Student: What surface does this antibody Fv cover on its target, the LprI N-terminal domain-containing lysozyme inhibitor protein from Pseudoalteromonas?

Target: MMLSIFLIASLSADFHLAGKTSAGLILCENLNNKATLEKIKEYSKLYNELNSYLSSELESNSDLSNRFYSAQVDFINSFENADKDKSLDESLLTTEKCQIHINKANQLIKKFQ

Starting design: VH: EVQLVQSGAEVKKPGASVKVSCKASGYTSTSYRIYWVRQAPGQGLEWIGEIDPGDGYTNFNEKFKSRATLTVDTSTSTAYLELSSLRSEDTAVYYCARGFNMAYWGQGTLVTVSS VL: DIQMTQSPSSLSASVGDRVTITCKASQNFFLLFAWFQQKPGKAPKGLIRSAFYLESGVPSRFSGSGSGTDFTLTISSLQPEDFATYYCQQKHNRILTFGQGTKVEIK

Here is the predicted structure of the unmutated complex.
């Protein structure tokens, strides 16, 4: 029972992080003004790859899918609120921050393979 | 209160240029992108381009890339669209919109191109 | 380039009717998929962002859904103020595209 609770909590946290990370990749693809074409393609590729590994659970598990989709929308909404201050916007979508989304996506993909 | 107030209607001849302004108030203008969209009479919405006032980044619909110029004057919080080599099919209402979600729109500027 | 096919181009309906508008996107990027409402002589107004989520102040009779590249706007019980033109929008690879629009008219 305690192990099942911790495994459920860990998986829920992974899907929340996956939701946030996928939203970050799509924002970087469209809004990182300094991204090269190579980087834009990398953001899109990782977004598609991450969603591909999660697709069956997102279709069949309403709790995990709610966790994932809520994290996506919450991240986009926090971006709009942060965009009221340019310094906060730059901190969310810099090349350095977009690299963090890449790294998290690769970690999650490795975990879900 | 967030407002985007655009310049008044314009009548132009083919081959001329037009410059439409979009004055922002009620927010920090360098913190949000400005999107430009037009609508020909009886037609749908067409994206022209976007500008990030913070760093001057611009991005255009390929259709307009050779004729459109987007600028900002941060001292007056005003964005500008300039469209050159006007044709009759450029007759449209031109809108500016603020932010990634395009939640706030200007009132529109009618540009009429006729001989 | 992203191509958006919106249907129908117009429809007639009565107050209280359920109205469904569809939009076929070239890519499944629901996060950057939105619905806008435009009344005659007015600028467009955002209704739904990320395919599913109502903008603040939008009545709950509006809803969005999506499956693959097919996206749907539903008005569960049409009201007099809902007679307008509706546009879908998607952003992908820094290209912003609108659907052709659907004019909803009173029967």
């Amino acid at each position: 029972m305690m192990l099942s609770i911790f495994l459920i909590a860990s998986l829920s946290a992974d899907f929340h992080l996956a939701g946030k990370t996928s939203a970050g990749l799509i924002l970087c693809e469209n809004l990182n003004n300094k991204a090269t074409l190579e980087k834009i393609k990398e953001y899109s590729k990782l977004y598609n790859e991450l969603n591909s590994y999660l697709s069956s659970e997102l279709e069949s598990n309403s709790d995990l899918s709610n966790r994932f989709y809520s994290a996506q929308v919450d991240f986009i909404n926090s971006f709009e609120n942060a965009d009221k201050d340019k310094s906060l916007d730059e901190s969310l979508l810099t090349t350095e921050k977009c690299q963090i989304h890449i790294n998290k996506a690769n970690q999650l993909i490795k975990k879900f393979q | 209160e967030v407002q985007l107030v655009q310049s008044g209607a314009e009548v132009k001849k083919p081959g001329a240029s037009v410059k439409v302004s979009c004055k922002a108030s009620g927010y920090t203008s360098t913190s949000y992108r400005i999107y430009w969209v037009r609508q020909a009479p009886g037609q749908g919405l067409e994206w022209i381009g976007e500008i990030d006032p913070g760093d001057g980044y611009t991005n255009f619909n390929e259709k307009f890339k050779s004729r459109a110029t987007l600028t900002v004057d941060t001292s007056t919080s005003t964005a500008y669209l300039e469209l050159s080599s006007l044709r009759s099919e450029d007759t449209a209402v031109y809108y500016c919109a603020r932010g990634f979600n395009m939640a706030y729109w200007g009132q529109g500027t009618l540009v009429t191109v006729s001989s | 380039d992203i191509q958006m096919t919106q249907s129908p181009s117009s429809l007639s309906a009565s107050v209280g009717d359920r109205v469904t508008i569809t939009c076929k996107a070239s890519q499944n990027f629901f996060l950057l998929f939105a619905w806008f409402q435009q009344k005659p002589g007015k600028a467009p107004k955002g209704l739904i962002r990320s395919a599913f989520y109502l903008e603040s102040g939008v009545p709950s009779r509006f809803s969005g859904s999506g499956s693959g590249t097919d996206f749907t706007l539903t008005i569960s019980s049409l009201q007099p103020e809902d007679f307008a033109t509706y546009y879908c929008q998607q952003k992908h690879n820094r290209i912003l595209t609108f659907g052709q629009g659907t004019k909803v008219e009173i029967k």

Tutor: A helical face and neighbouring loops, mixing hydrophobic and polar side chains. The structures are computed, as is every verdict on whether binding rises, falls or holds. Numbering is sequential along each chain; antibody residues are labelled heavy or light, and unlabelled residues are the target's.

Student: The first round is heavy Y57T + heavy F100N + light L32K. What do the original residues touch?

Tutor: Heavy Y57 rests on N33, heavy F100 on L27, L31, F79 and E80, and light L32 on I26. The combination is predicted to be severely damaging. No reliable pose emerges. Losing hydrophobic contact is a plausible cause, though no mutation can be singled out.

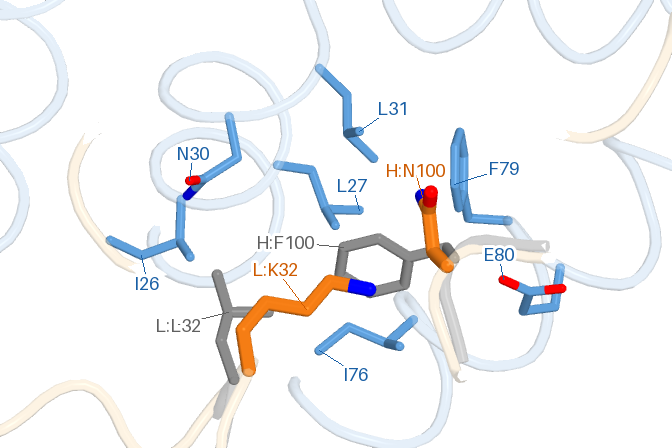
Heavy F100N and light L32K, overlaid on the earlier pose near I26, L27, L31 and F79, with old side chains gray, new ones orange and target residues blue. Dashes in these pictures mark polar contacts in a single prediction; the text goes by what most predictions agree on, which may be fewer bonds.

Student: What about heavy R33Y + light F29N + light E55Q?

Tutor: Heavy R33 hydrogen-bonds to N33 and the L31 backbone, light F29 lies against Y47, and light E55 has no lasting contact. This set is predicted to be damaging. The tyrosine keeps the backbone bond but loses the one to N33, the asparagine only grazes I26 and N30, and the pose moves. Any of these could contribute.

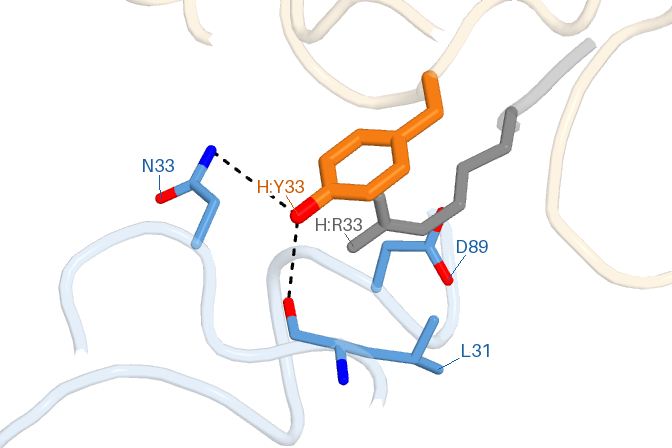
Heavy R33Y with L31, N33 and D89.

Student: Heavy G99, in CDR-H3, makes no stable contact. How does heavy G99Q fare?

Tutor: It is predicted to be damaging. Glutamine hardly reaches E80, while the antibody shifts, costing heavy F100 its contact with L27 and heavy Y32 those with D83 and K84. The loop may need glycine's small size or flexibility.

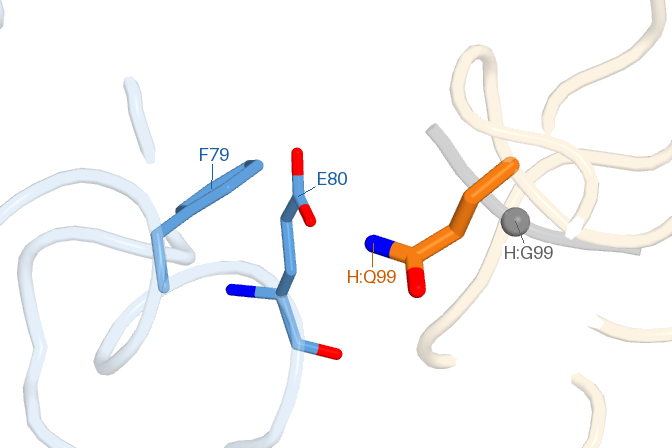
Heavy G99Q with F79 and E80.

Student: And heavy T30Y + heavy S31N + heavy F100Y?

Tutor: Heavy T30 brushes K86, heavy S31 bonds to its backbone, and heavy F100 sits against L27, L31, F79 and E80. Together they are predicted to be tolerated. Both CDR-H1 positions lose contact, but heavy Y100 covers L31, I76 and F79 and hydrogen-bonds to E80, perhaps compensating. The starting design stays.

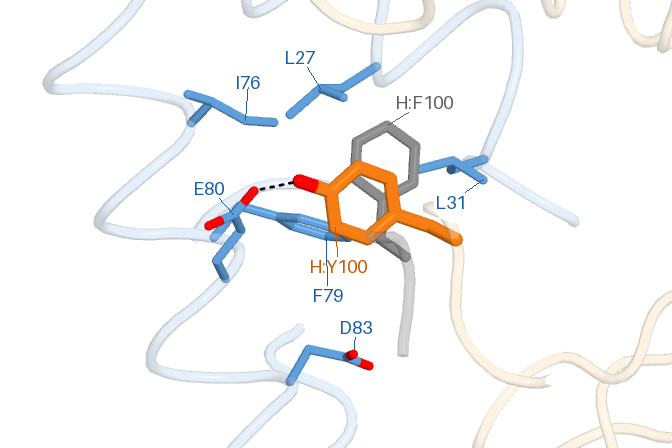
Heavy F100Y with L27, L31, I76, F79 and E80.

Student: Heavy R33L replaces the arginine bonded to L31 and N33. What follows?

Tutor: The swap is predicted to be tolerated, though it is not kept. Leucine settles against E90 in a shifted pose, and CDR-H1 finds hydrogen bonds to N81 and D89, which may offset those lost.

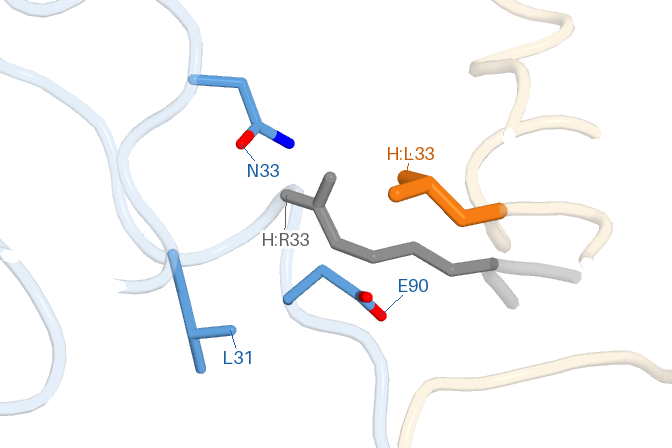
Heavy R33L with L31, N33 and E90.

Student: What does heavy Y57N do, given the ring's contact with N33?

Tutor: It too is predicted to be tolerated, without being adopted. The pose adjusts: asparagine meets K34, heavy D55 forms a salt bridge with K34, and heavy E50 bonds to N33. The ring seems replaceable.

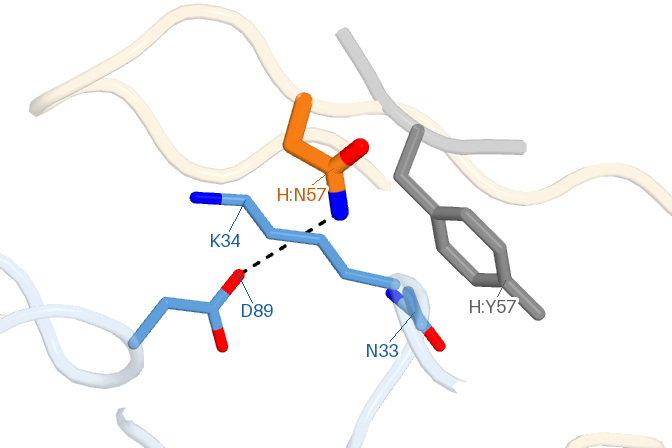
Heavy Y57N with N33, K34 and D89.

Student: Light K91, in CDR-L3, only skims N30. What about light K91L?

Tutor: This is predicted to be advantageous and enters the working design. Leucine packs against N30, probably filling the space without the cost of burying a charge. Heavy Y32 does lose its bond to the K84 backbone.

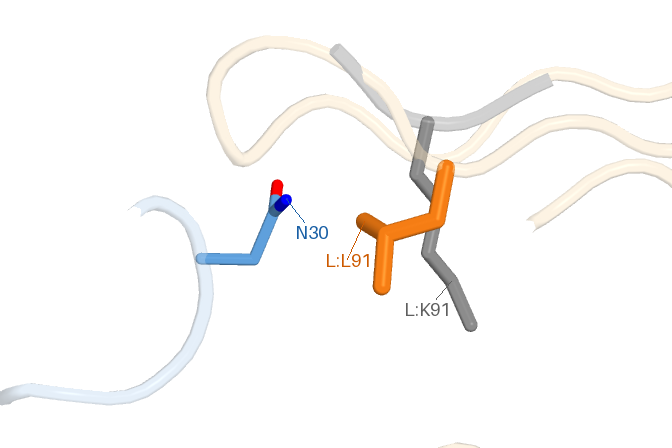
Light K91L with N30.

Student: Heavy R98 scarcely touches E80. What comes of heavy R98I?

Tutor: The mutation is predicted to be damaging. Isoleucine makes no lasting contact, although light R49 gains a salt bridge to E80. The contacts explain little; arginine may support CDR-H3 or complement the acidic surface.

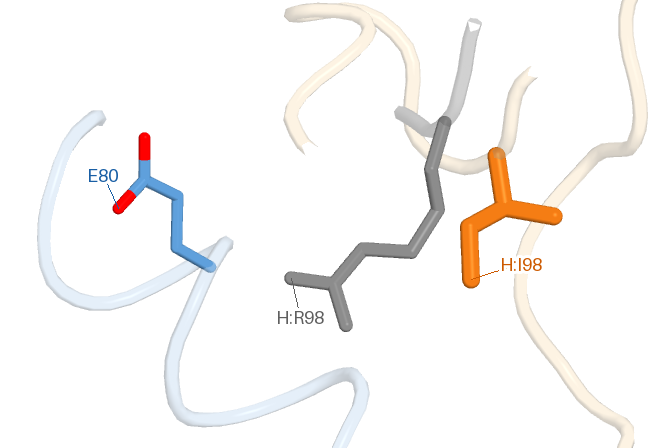
Heavy R98I with E80.

Student: And light L91S, where leucine leans on N30?

Tutor: Serine is predicted to be damaging. It barely reaches N30, and the pose moves. Since both lysine and serine do worse than leucine, this spot appears to favor nonpolar bulk.

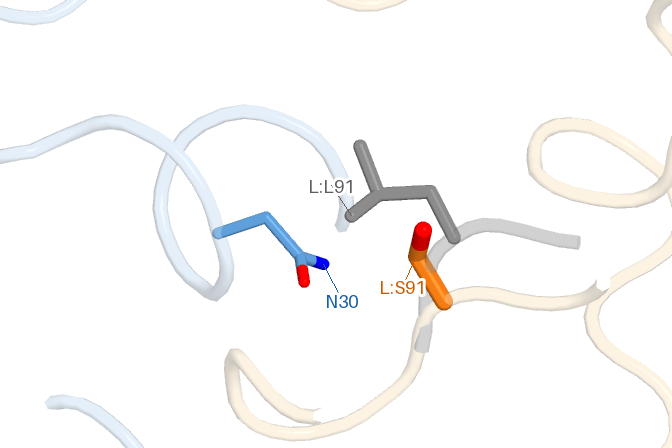
Light L91S with N30.

Student: Light L31 in CDR-L1 contacts Q72 and I76. How about light L31M?

Tutor: Methionine is predicted to be tolerated. It keeps both contacts and also reaches A23, I26 and Y47, yet brings no clear gain, so leucine stays. Either hydrophobic side chain seems sufficient.

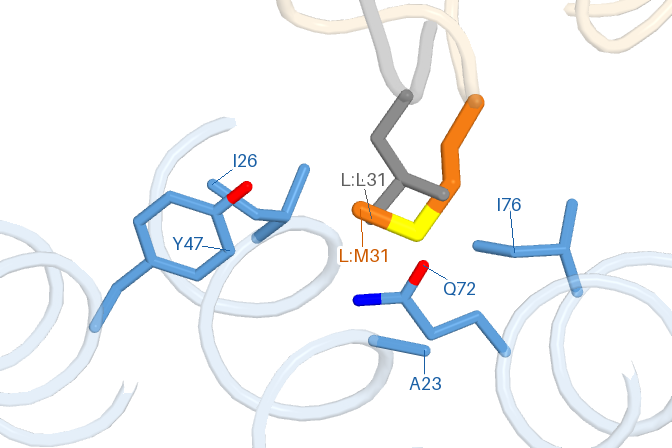
Light L31M with A23, I26, Y47, Q72 and I76.

Student: What happens with heavy D55S + heavy G99P + light R49D?

Tutor: Heavy D55 hydrogen-bonds to N33, heavy G99 now grazes E90, and the framework residue light R49 bonds to N77. The trio is predicted to be severely damaging. Serine loses the N33 bond, proline presses on S87, and aspartate lands near the like-charged E80. The pose shifts, taking heavy F100 off L27 and I76. Repulsion and a stiffened loop are both plausible, but cannot be separated.

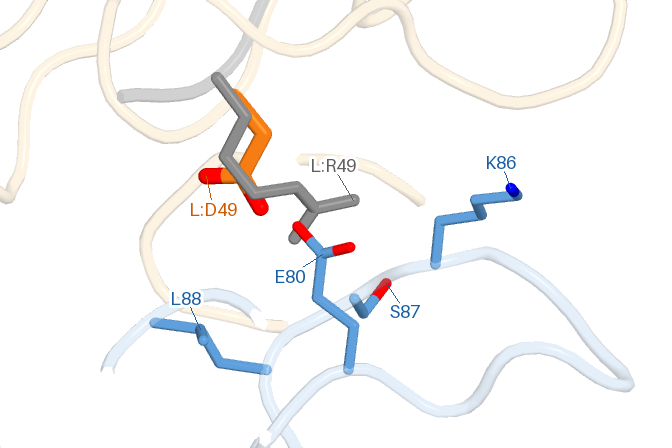
Light R49D with E80, K86, S87 and L88, the old binder overlaid on the new pose.

Student: Light Y53 in CDR-L2 rests on V73. What about light Y53E?

Tutor: It is predicted to be tolerated. Glutamate hydrogen-bonds to N77, apparently an even trade for the ring's packing. The working design is unchanged.

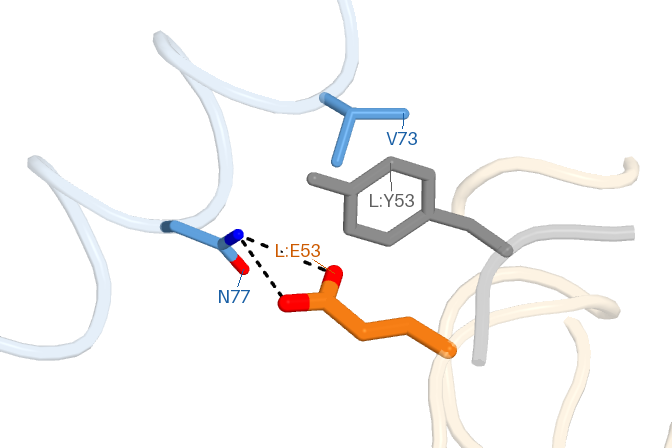
Light Y53E with V73 and N77.

Student: Light F29 now lies against I26. How does light F29N do alone?

Tutor: It is predicted to be advantageous and is carried forward. Asparagine only brushes I26, so the contacts do not explain the gain. The earlier losing combination containing it was a poor guide, though the working design has also changed since.

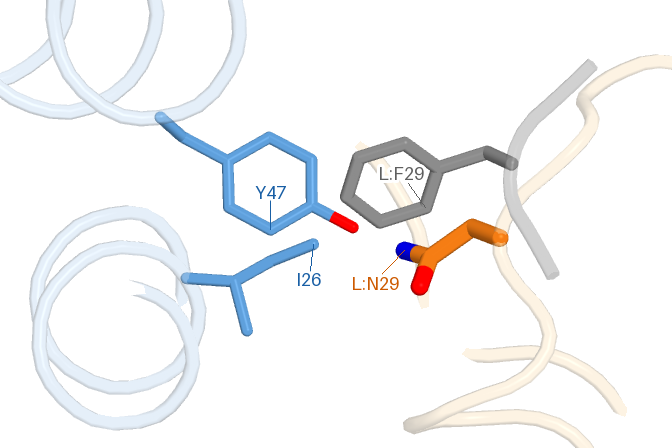
Light F29N with I26 and Y47.

Student: Heavy A103 just reaches S87. What does heavy A103L bring?

Tutor: The change is predicted to be tolerated, and alanine stays. Leucine merely grazes D85 and S87, while light-chain contacts with V73 and N77 disappear. Extra bulk seems to find little to fill.

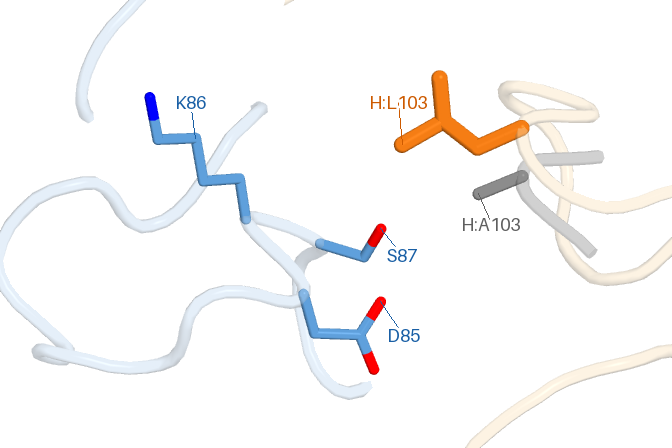
Heavy A103L with D85, K86 and S87.

Student: And heavy Y104F, where tyrosine skims D85 and S87?

Tutor: Removing the hydroxyl is predicted to be tolerated. Phenylalanine has no stable contact, suggesting those light touches contribute little at this stage. Tyrosine is retained.

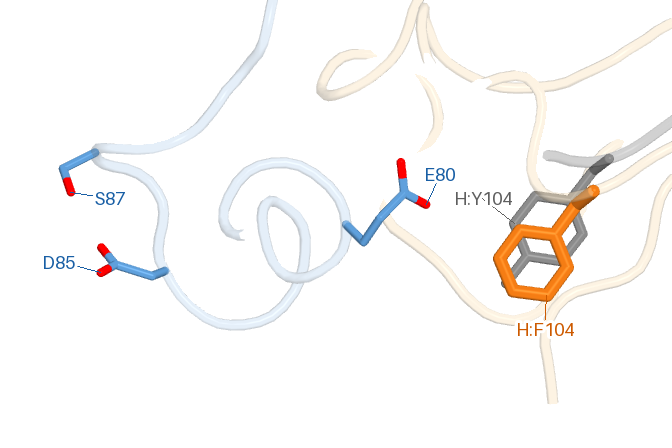
Heavy Y104F with E80, D85 and S87.

Student: What about heavy D52S + heavy N101D + light Y53T?

Tutor: Heavy D52 hydrogen-bonds to N33, heavy N101 brushes I76 and N77, and light Y53 rests on V73 and N77. This combination is predicted to be advantageous, and all three are kept. Serine preserves the N33 bond, aspartate packs against L88 and bonds to its backbone, and threonine loses contact. Heavy Y104 gains a bond to D85 and light F30 reaches Q72 and V73, while CDR-H1 loses bonds to S87, D89 and E90. The new L88 anchor may help, but no mutation is isolated.

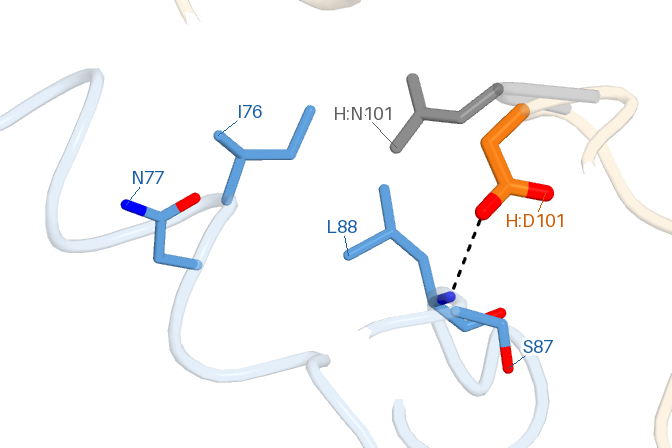
Heavy N101D with I76, N77, S87 and L88.

Student: Which design is best overall?

Tutor: The one carrying heavy D52S + heavy N101D + light F29N + light Y53T + light K91L. It is predicted to bind far better than the start, with a confidently modelled interface.

Final design: VH: EVQLVQSGAEVKKPGASVKVSCKASGYTSTSYRIYWVRQAPGQGLEWIGEISPGDGYTNFNEKFKSRATLTVDTSTSTAYLELSSLRSEDTAVYYCARGFDMAYWGQGTLVTVSS VL: DIQMTQSPSSLSASVGDRVTITCKASQNNFLLFAWFQQKPGKAPKGLIRSAFTLESGVPSRFSGSGSGTDFTLTISSLQPEDFATYYCQQLHNRILTFGQGTKVEIK

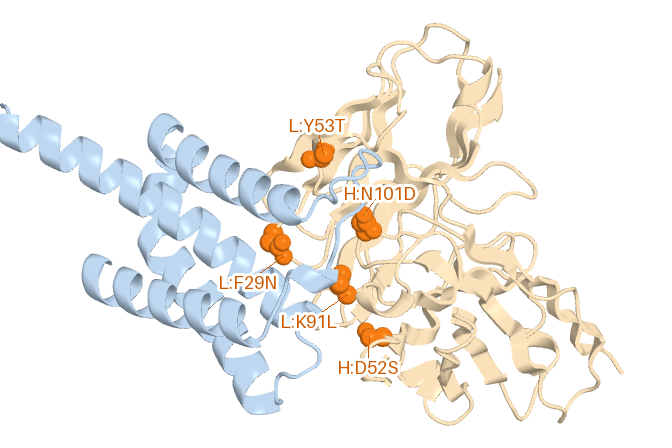
The final complex, with the target pale blue, the binder pale orange and side chains that differ from the start as orange spheres.

Student: So what does this target want from a binder?

Tutor: The predictions favor hydrophobic cover on the helices, with polar contacts along the loops. Light F30, light L31 and light L32 cover Y69, Q72, V73, I76, A23 and I26, while an aromatic at heavy 100 lies against L31, L88 and E90. The clearest single preferences are leucine at light 91, against N30, and asparagine over phenylalanine at light 29.

Around these, heavy S52 and heavy D55 hydrogen-bond to N33, heavy D101 to the L88 backbone, and light R94 to the backbone of E29, N30 and N32, though their individual worth is untested. Arginines suit the acidic patches: light R49 pairs with E80, and heavy R33 with E90, although leucine was tolerated at heavy 33.

The predictions favor keeping heavy R98 and heavy G99, and avoiding serine or lysine at light 91. More tentatively, since the evidence comes from combinations, they argue against an acid at light 49 and against making heavy 100 and light 32 polar together.